# Designing a minibinder against a death-on-curing family toxin

The target is a death-on-curing family toxin from a type II toxin-antitoxin system of Enterobacteriaceae.

Target sequence: MRHISPEELIALHDANINRYGGLPGMSDPGRAEAIIGRVQASVAYEEITDLFEVSATYLVATARGHIFNDANKRTALNSALLFLRRNGVQV

Starting design: NNDEEKERRAIRLVRDKLRKFIRKAPRARASSSSPEDARASYMSLLDELFRRIDEIFDEYFGDN

Backbone model:
């Protein structure tokens, strides 16, 4: 299973802001790493193997994590779809 | 923990919406007559997915 890195999440957000506008940047530096790390730890501890459930876990955690000043839900959706595509699901 | 349970429920609903989107997107593209129509159909399904997810978030995490 290939995961999403905090750096990739930030890059997805930057692309969203560049394309659609909105307030750039992060509300809390370091929160991207903390939330991504928590998702990966939870997936491993709970032994989640369903790619769609892992993808949904990324989406919910990112959307609710207040990582960015704007576009948290849109970025969360993008990261969930990237995770699926990275793991062989045609998106 | 009540918040943890709500989050798990929301995750399951989002999982189901993602699964449905992935099943529908190839069929919509396959039935399209042009690359422009295929892209439009995909973007429409993506907008619907976002709206469904937004509804789930309002139901489970919204404040009154």

All structures and binding effects here are model predictions, not experimental findings.

The 64-residue binder lays two helices against a mostly helical site. On its first helix, Ile11, Val14 and Leu18 cover the target's Ser55–Val60 stretch, Phe21 meets target Leu81, and Ile22 sits by target Phe52. Binder Arg15 and Arg19 form salt bridges with target Glu53 and Asp50. On its second helix, Leu49 and Phe50 reach target Leu77, while Ile53, Phe57 and Phe61 lie along target Leu59–Arg64.

Each round mutates the binder and compares the result with the baseline, the best design so far.

Problem 1. What does Phe50Gly do in the second helix? Solution. Predicted binding stays about the same, and the baseline stands. Phenylalanine packs against target Lys73, Arg74 and Leu77, whereas glycine makes no steady contact. Binder Leu46 now reaches target Leu77, which may compensate.

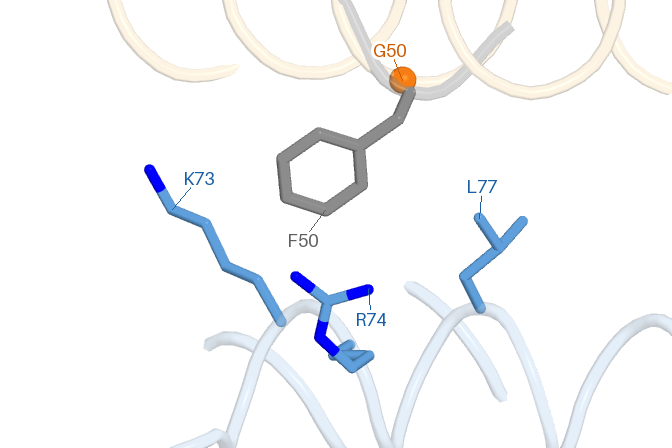
Phe50Gly beside target Lys73, Arg74 and Leu77, with the old side chain gray, the new residue orange and the target blue. In every panel, a dashed line is a polar contact in that particular model; some don't hold up in repeat predictions, and the text doesn't count them.

Problem 2. How do Ile11Leu, Arg39Glu and Phe57Tyr fare together? Solution. Predicted binding is similar, so none is kept. The pose shifts: Leu11 loses target Ala56, and Tyr57 loses target Leu59 and Ala63. Glu39 gains a salt bridge to target Arg74, and binder Arg8 replaces Arg15 in pairing with target Glu53. Gains and losses may cancel.

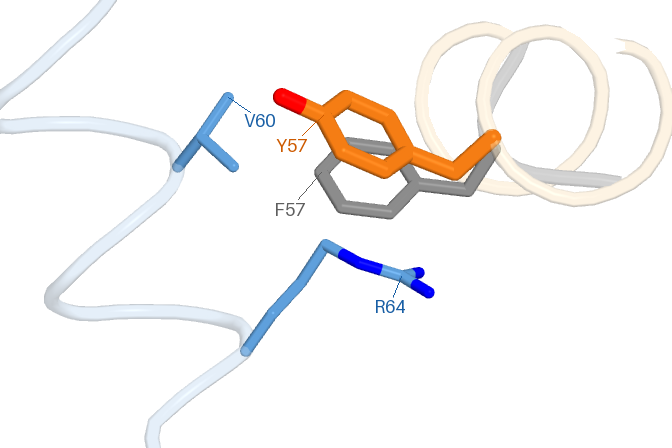
Phe57Tyr near target Val60 and Arg64, with the old binder laid onto the new pose.

Problem 3. What follows from Leu18Ile in the first helix? Solution. The model sees no real change, and leucine stays. Isoleucine, equally large and hydrophobic, keeps target Ser55 and Ala56 and adds Phe52 without evident benefit.

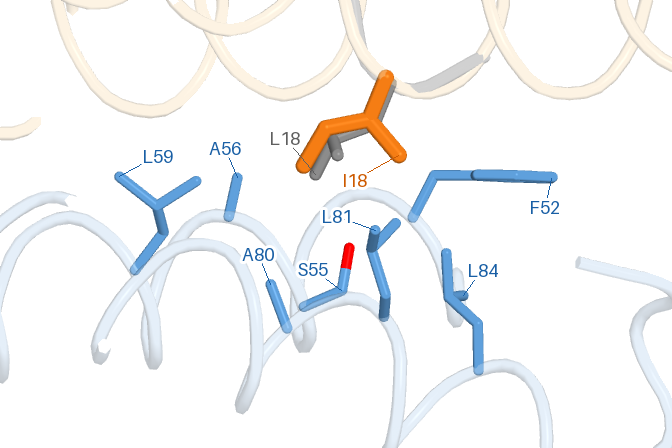
Leu18Ile with target Phe52, Ser55, Ala56 and Leu59.

Problem 4. What is the effect of Phe21Arg? Solution. The variant is predicted to bind worse and is dropped. The ring rests on target Leu81, but arginine finds no steady partner, and binder Ile22 loses target Leu84 and Val89. Although binder Tyr42 and Leu46 now touch Leu81, a charge probably suits this hydrophobic patch poorly.

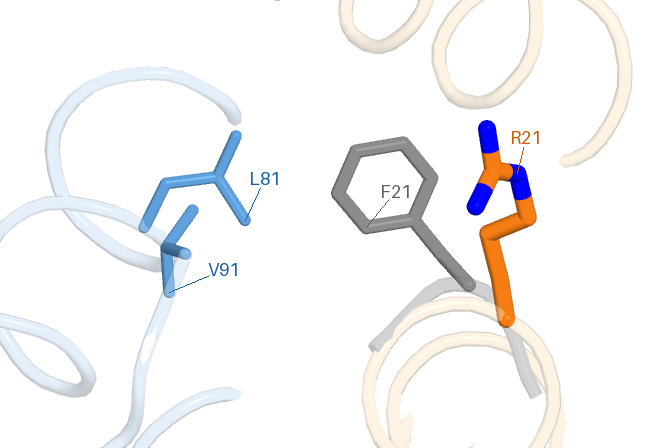
Phe21Arg near target Leu81 and Val91.

Problem 5. What about Ile11Met, Phe21Leu and Phe50Met? Solution. The prediction is essentially level, leaving the baseline in place. Met11 keeps target Ala56, Thr57 and Val60, Leu21 trades target Leu81 for Val91, and Met50 holds target Lys73 and Leu77 but not Arg74. All remain hydrophobic, which may explain the tolerance.

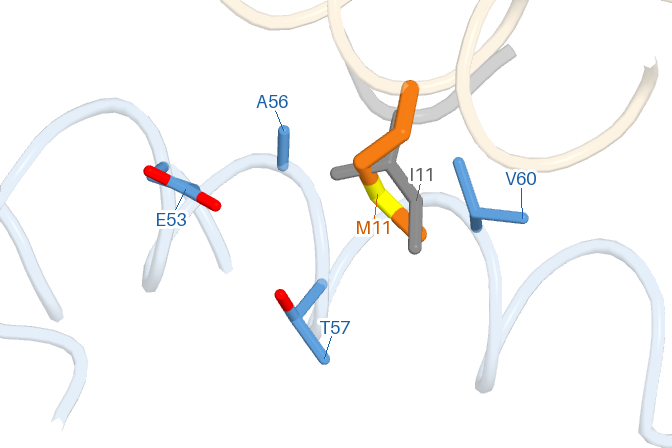
Ile11Met with target Ala56, Thr57 and Val60.

Problem 6. How does Arg19Lys compare? Solution. It is predicted to bind about as well and is not adopted. Lysine, also long and positive, preserves the salt bridge to target Asp50 and the packing against Phe52.

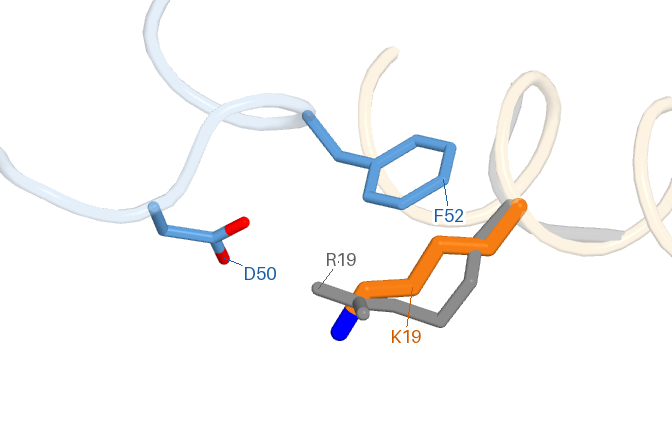
Arg19Lys beside target Asp50 and Phe52.

Problem 7. What does Asn1Ser do at the binder's N-terminus? Solution. This design is predicted to bind better and becomes the baseline. Neither residue touches the target steadily, so the contacts do not explain the gain.

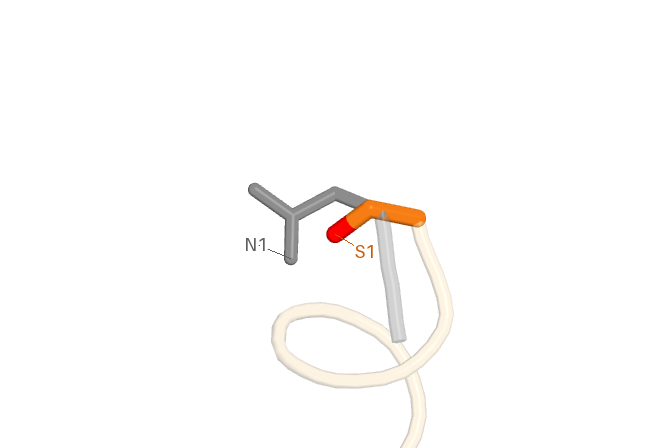
Asn1Ser, with no target residue close enough to draw.

Problem 8. With Ser1 in place, what comes of Ile22Val? Solution. Predicted binding hardly moves, and isoleucine stays. The shorter valine keeps target Phe52 and Val89 but gives up Leu84 and Val91, contacts that seem dispensable here.

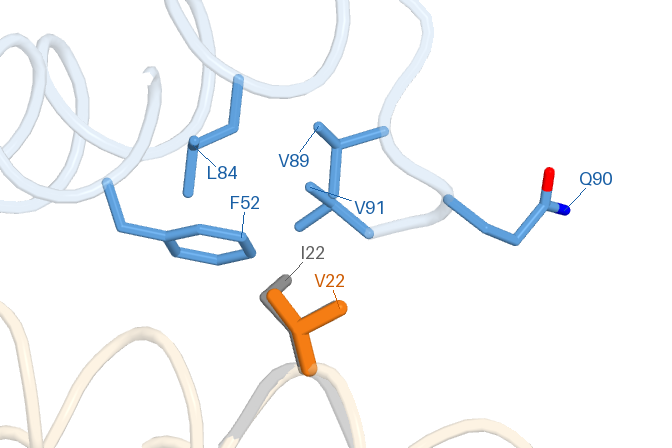
Ile22Val among target Phe52, Leu84, Val89 and Val91.

Problem 9. How do Leu18Pro, Arg29Lys and Phe61Asn act together? Solution. The variant is predicted to bind far worse and is discarded. The model cannot place it reliably. In the baseline, Leu18 covers target Ser55 and Ala56, Arg29 hydrogen-bonds to the target's Val91 backbone, and Phe61 meets target Val60 and Arg64. A mid-helix proline is a plausible culprit, but its effect is not isolated.

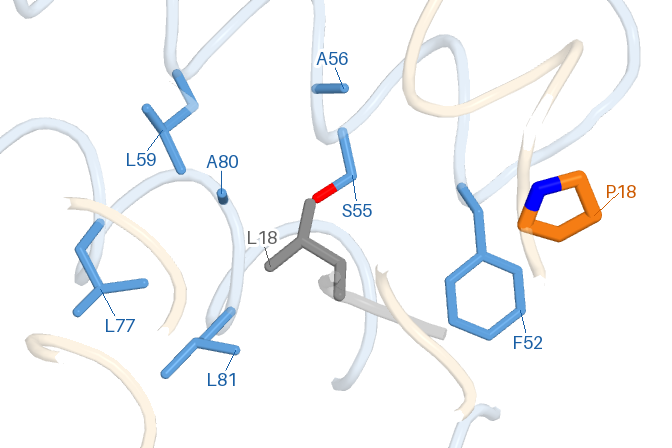
Leu18Pro laid onto the earlier pose, near target Phe52, Ser55 and Ala56.

Problem 10. What happens with Arg39Gln in the second helix? Solution. The predicted effect is neutral, and arginine stays. Neither side chain has a steady target partner, so the lost charge apparently matters little.

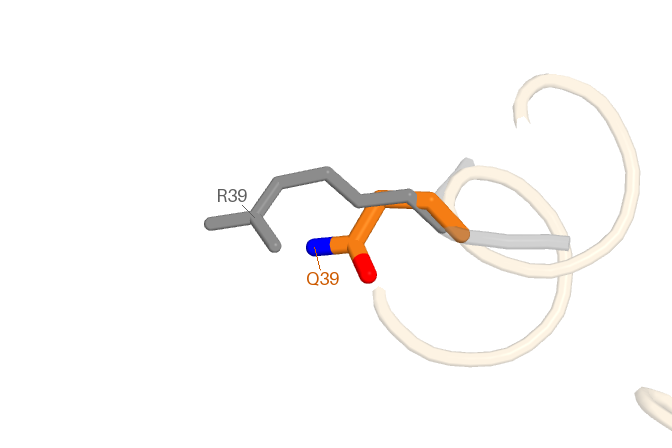
Arg39Gln, with no target residue in drawing range.

Problem 11. What results from Val14Ile? Solution. Modelled binding is much as before, so valine remains. Both residues pack against target Ala56 and Leu59, and the extra methyl group seems to fit without adding much.

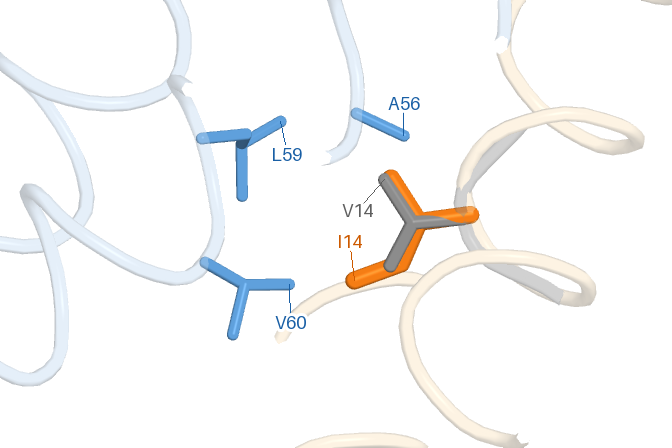
Val14Ile beside target Ala56, Leu59 and Val60.

Problem 12. What do Ile11Trp, Ile53Ser and Phe57Tyr produce? Solution. This combination is predicted to bind far worse and is set aside. Its placement is too uncertain to give contacts. Tryptophan may crowd target Ala56, Thr57 and Val60, while polar serine may leave target Leu59 poorly covered. Tyr57 was tolerated in round 2, though with different companions.

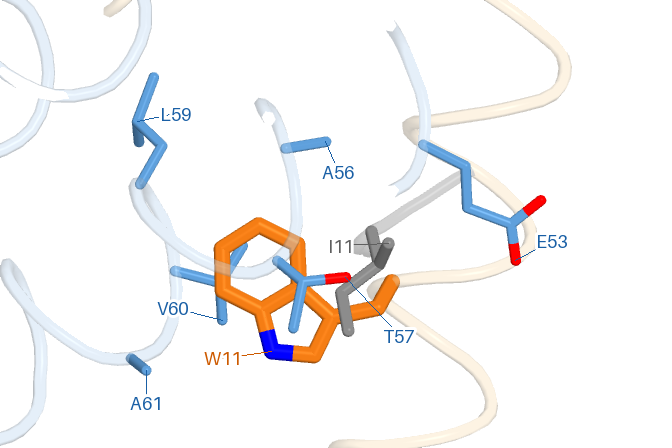
Ile11Trp laid onto the earlier pose, near target Ala56, Thr57 and Val60.

Problem 13. How do Arg8Lys, Ile22Val and Asp54Lys fare? Solution. No clear difference is predicted, and the baseline holds. Lys8 only grazes target Glu46, and Val22 behaves as in round 8. Lys54 loses aspartate's salt bridge and merely brushes target Lys73, suggesting that this charge pair is not essential.

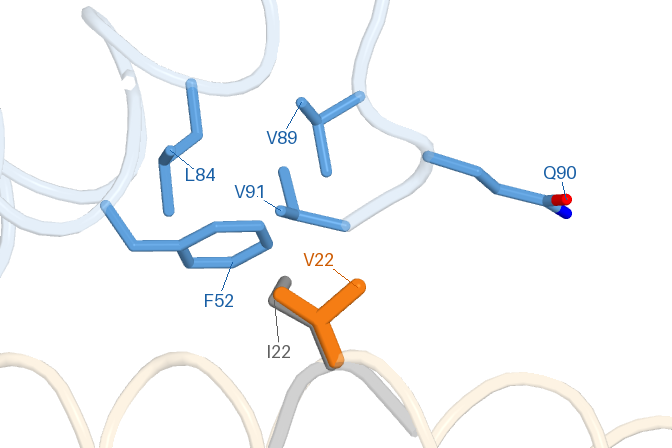
Ile22Val with target Phe52, Leu84, Val89 and Val91.

Problem 14. What about Ile22Val, Asp47Ala and Phe50Gly? Solution. Predicted binding is comparable, and none is carried forward. Val22 again releases target Leu84 and Val91, Ala47 loses a faint contact with target Arg74, and Gly50 leaves target Lys73, Arg74 and Leu77. The losses at 22 and 50, tolerated separately, also appear tolerable together.

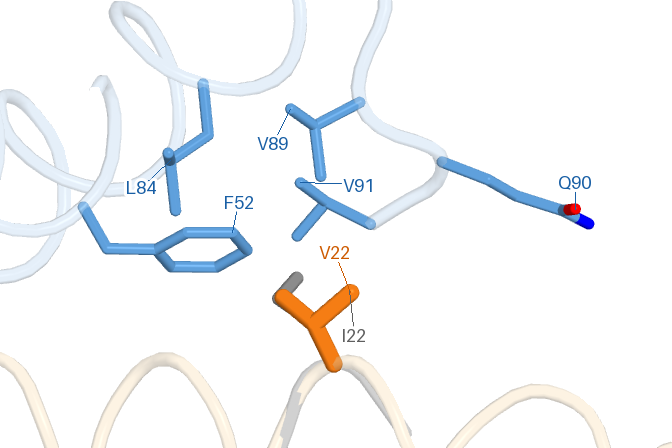
Ile22Val near target Phe52, Leu84, Val89 and Val91.

Problem 15. What follows from Ile11Val, Arg15Met and Phe57Trp? Solution. The design is predicted to bind worse and is not kept. Val11 loses target Thr57, Met15 still packs against target Phe52 and Glu53 but cannot form a salt bridge, and Trp57 trades target Leu59 for Lys73. New salt bridges from binder Glu7 to target Arg38 and Arg64 apparently fail to compensate. No single mutation can be blamed.

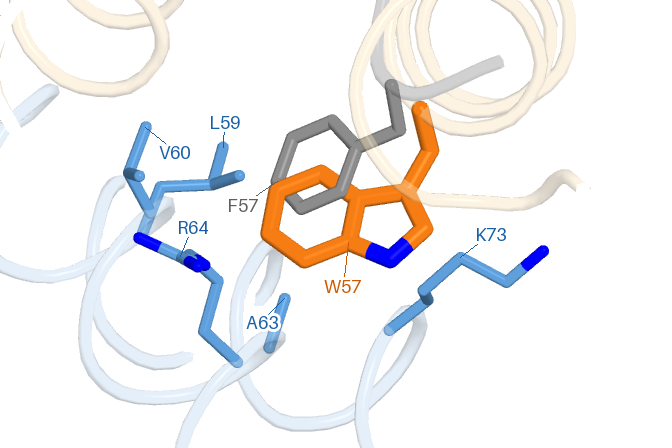
Phe57Trp with target Leu59, Val60, Ala63, Arg64 and Lys73.

Problem 16. What do Arg15Tyr, Tyr42Ala and Leu49Glu do? Solution. The model predicts that this variant binds far worse, so the baseline stays. No dependable binding arrangement emerges. The mutations remove the charge paired with target Glu53, shrink a side chain grazing target Val91, and put an acid where leucine met target Leu77. Any could contribute.

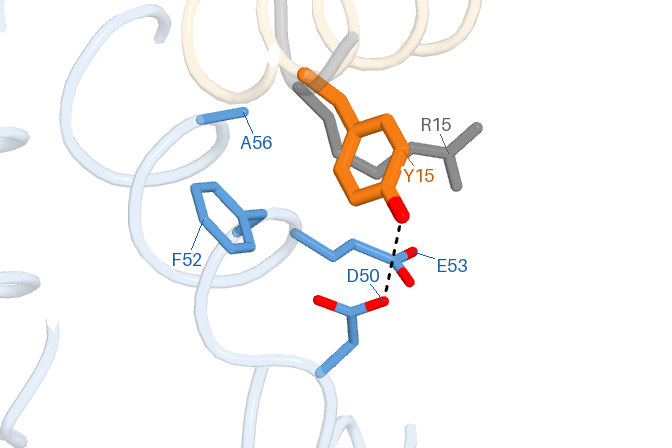
Arg15Tyr near target Asp50, Phe52, Glu53 and Ala56.

Problem 17. How do Glu5Arg, Pro26Ala and Tyr60Gln compare? Solution. Together they are predicted to bind better, and all enter the baseline. None of these positions contacts the target steadily, before or after, but binder Arg29 gains packing with target Gln90, and Phe57 with target Lys73. Replacing proline may steady the first helix, although the credit cannot be divided.

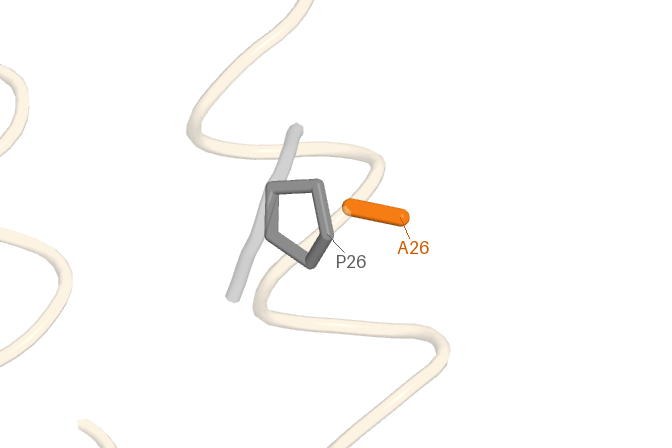
Pro26Ala, with no target residue near enough to show.

Problem 18. On this baseline, what does Phe50Tyr do? Solution. Predicted binding is practically unchanged, and phenylalanine stays. Tyrosine's ring meets the same target Lys73, Arg74 and Leu77, and its hydroxyl brings no evident advantage.

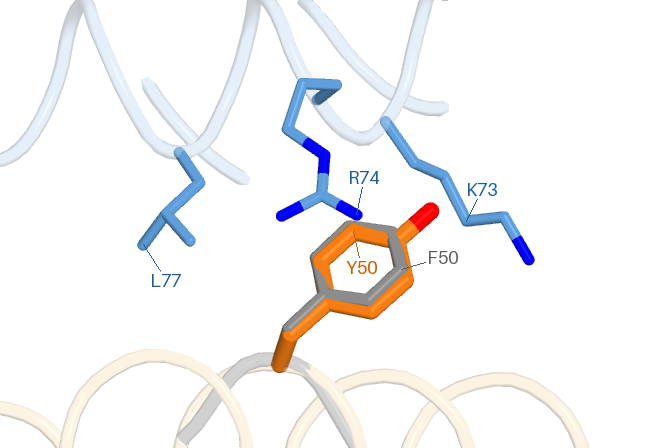
Phe50Tyr beside target Lys73, Arg74 and Leu77.

Problem 19. What comes of Ile22Met, Ile53Arg and Phe57Val? Solution. The variant is predicted to bind far worse and is rejected. Met22 loses target Leu84 and Val89. Arg53 leaves target Leu59 for the like-charged Lys73, and Val57 keeps only target Ala63, losing Leu59, Val60, Arg64 and Lys73. Reduced hydrophobic cover around Leu59 and Val60 is a likely cause, though the mutations are not tested separately.

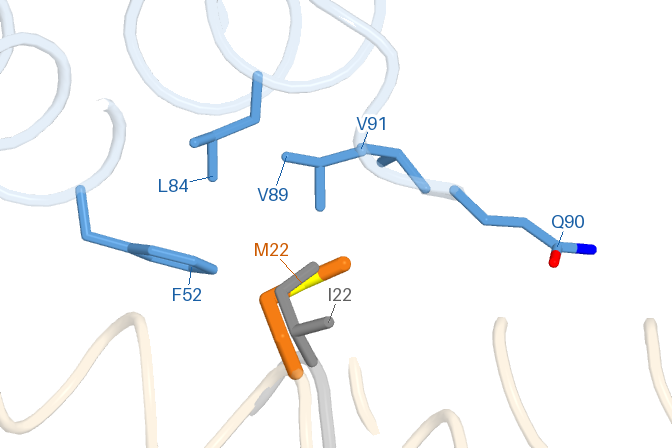
Ile22Met among target Phe52, Leu84, Val89 and Val91.

The best design comes from round 17. It carries Asn1Ser, Glu5Arg, Pro26Ala and Tyr60Gln, has a confidently modelled interface, and is predicted to bind better than the start.

Final design: SNDERKERRAIRLVRDKLRKFIRKAARARASSSSPEDARASYMSLLDELFRRIDEIFDEQFGDN

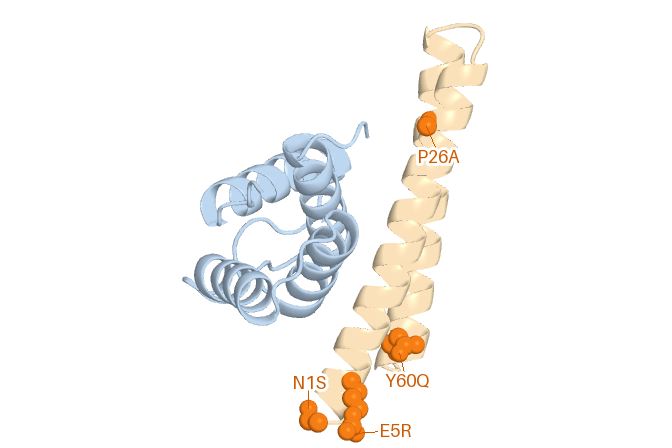
The final complex, with the target pale blue, the binder pale orange and the changed side chains as orange spheres.

What does this target want from a binder? The predictions favor hydrophobic cover over target Ala56, Leu59 and Val60, supplied by medium-sized nonpolar side chains at binder positions 11, 14, 18 and 53 and a phenylalanine-sized ring at 57. They also favor nonpolar residues at binder 21, 22 and 49, facing target Leu81, Phe52 and Leu77. Positive side chains at binder 15 and 19 complement target Glu53 and Asp50, with lysine serving as well as arginine at 19. Binder positions 39, 50 and 54 appear forgiving, and both predicted gains come from positions without steady target contact.

The clearest thing to avoid is arginine at binder 21. Proline at 18, tryptophan at 11, polar or charged residues at 49 and 53, valine or tryptophan at 57, and an uncharged residue at 15 are also suspect, though the predictions count against them only in combination with other mutations.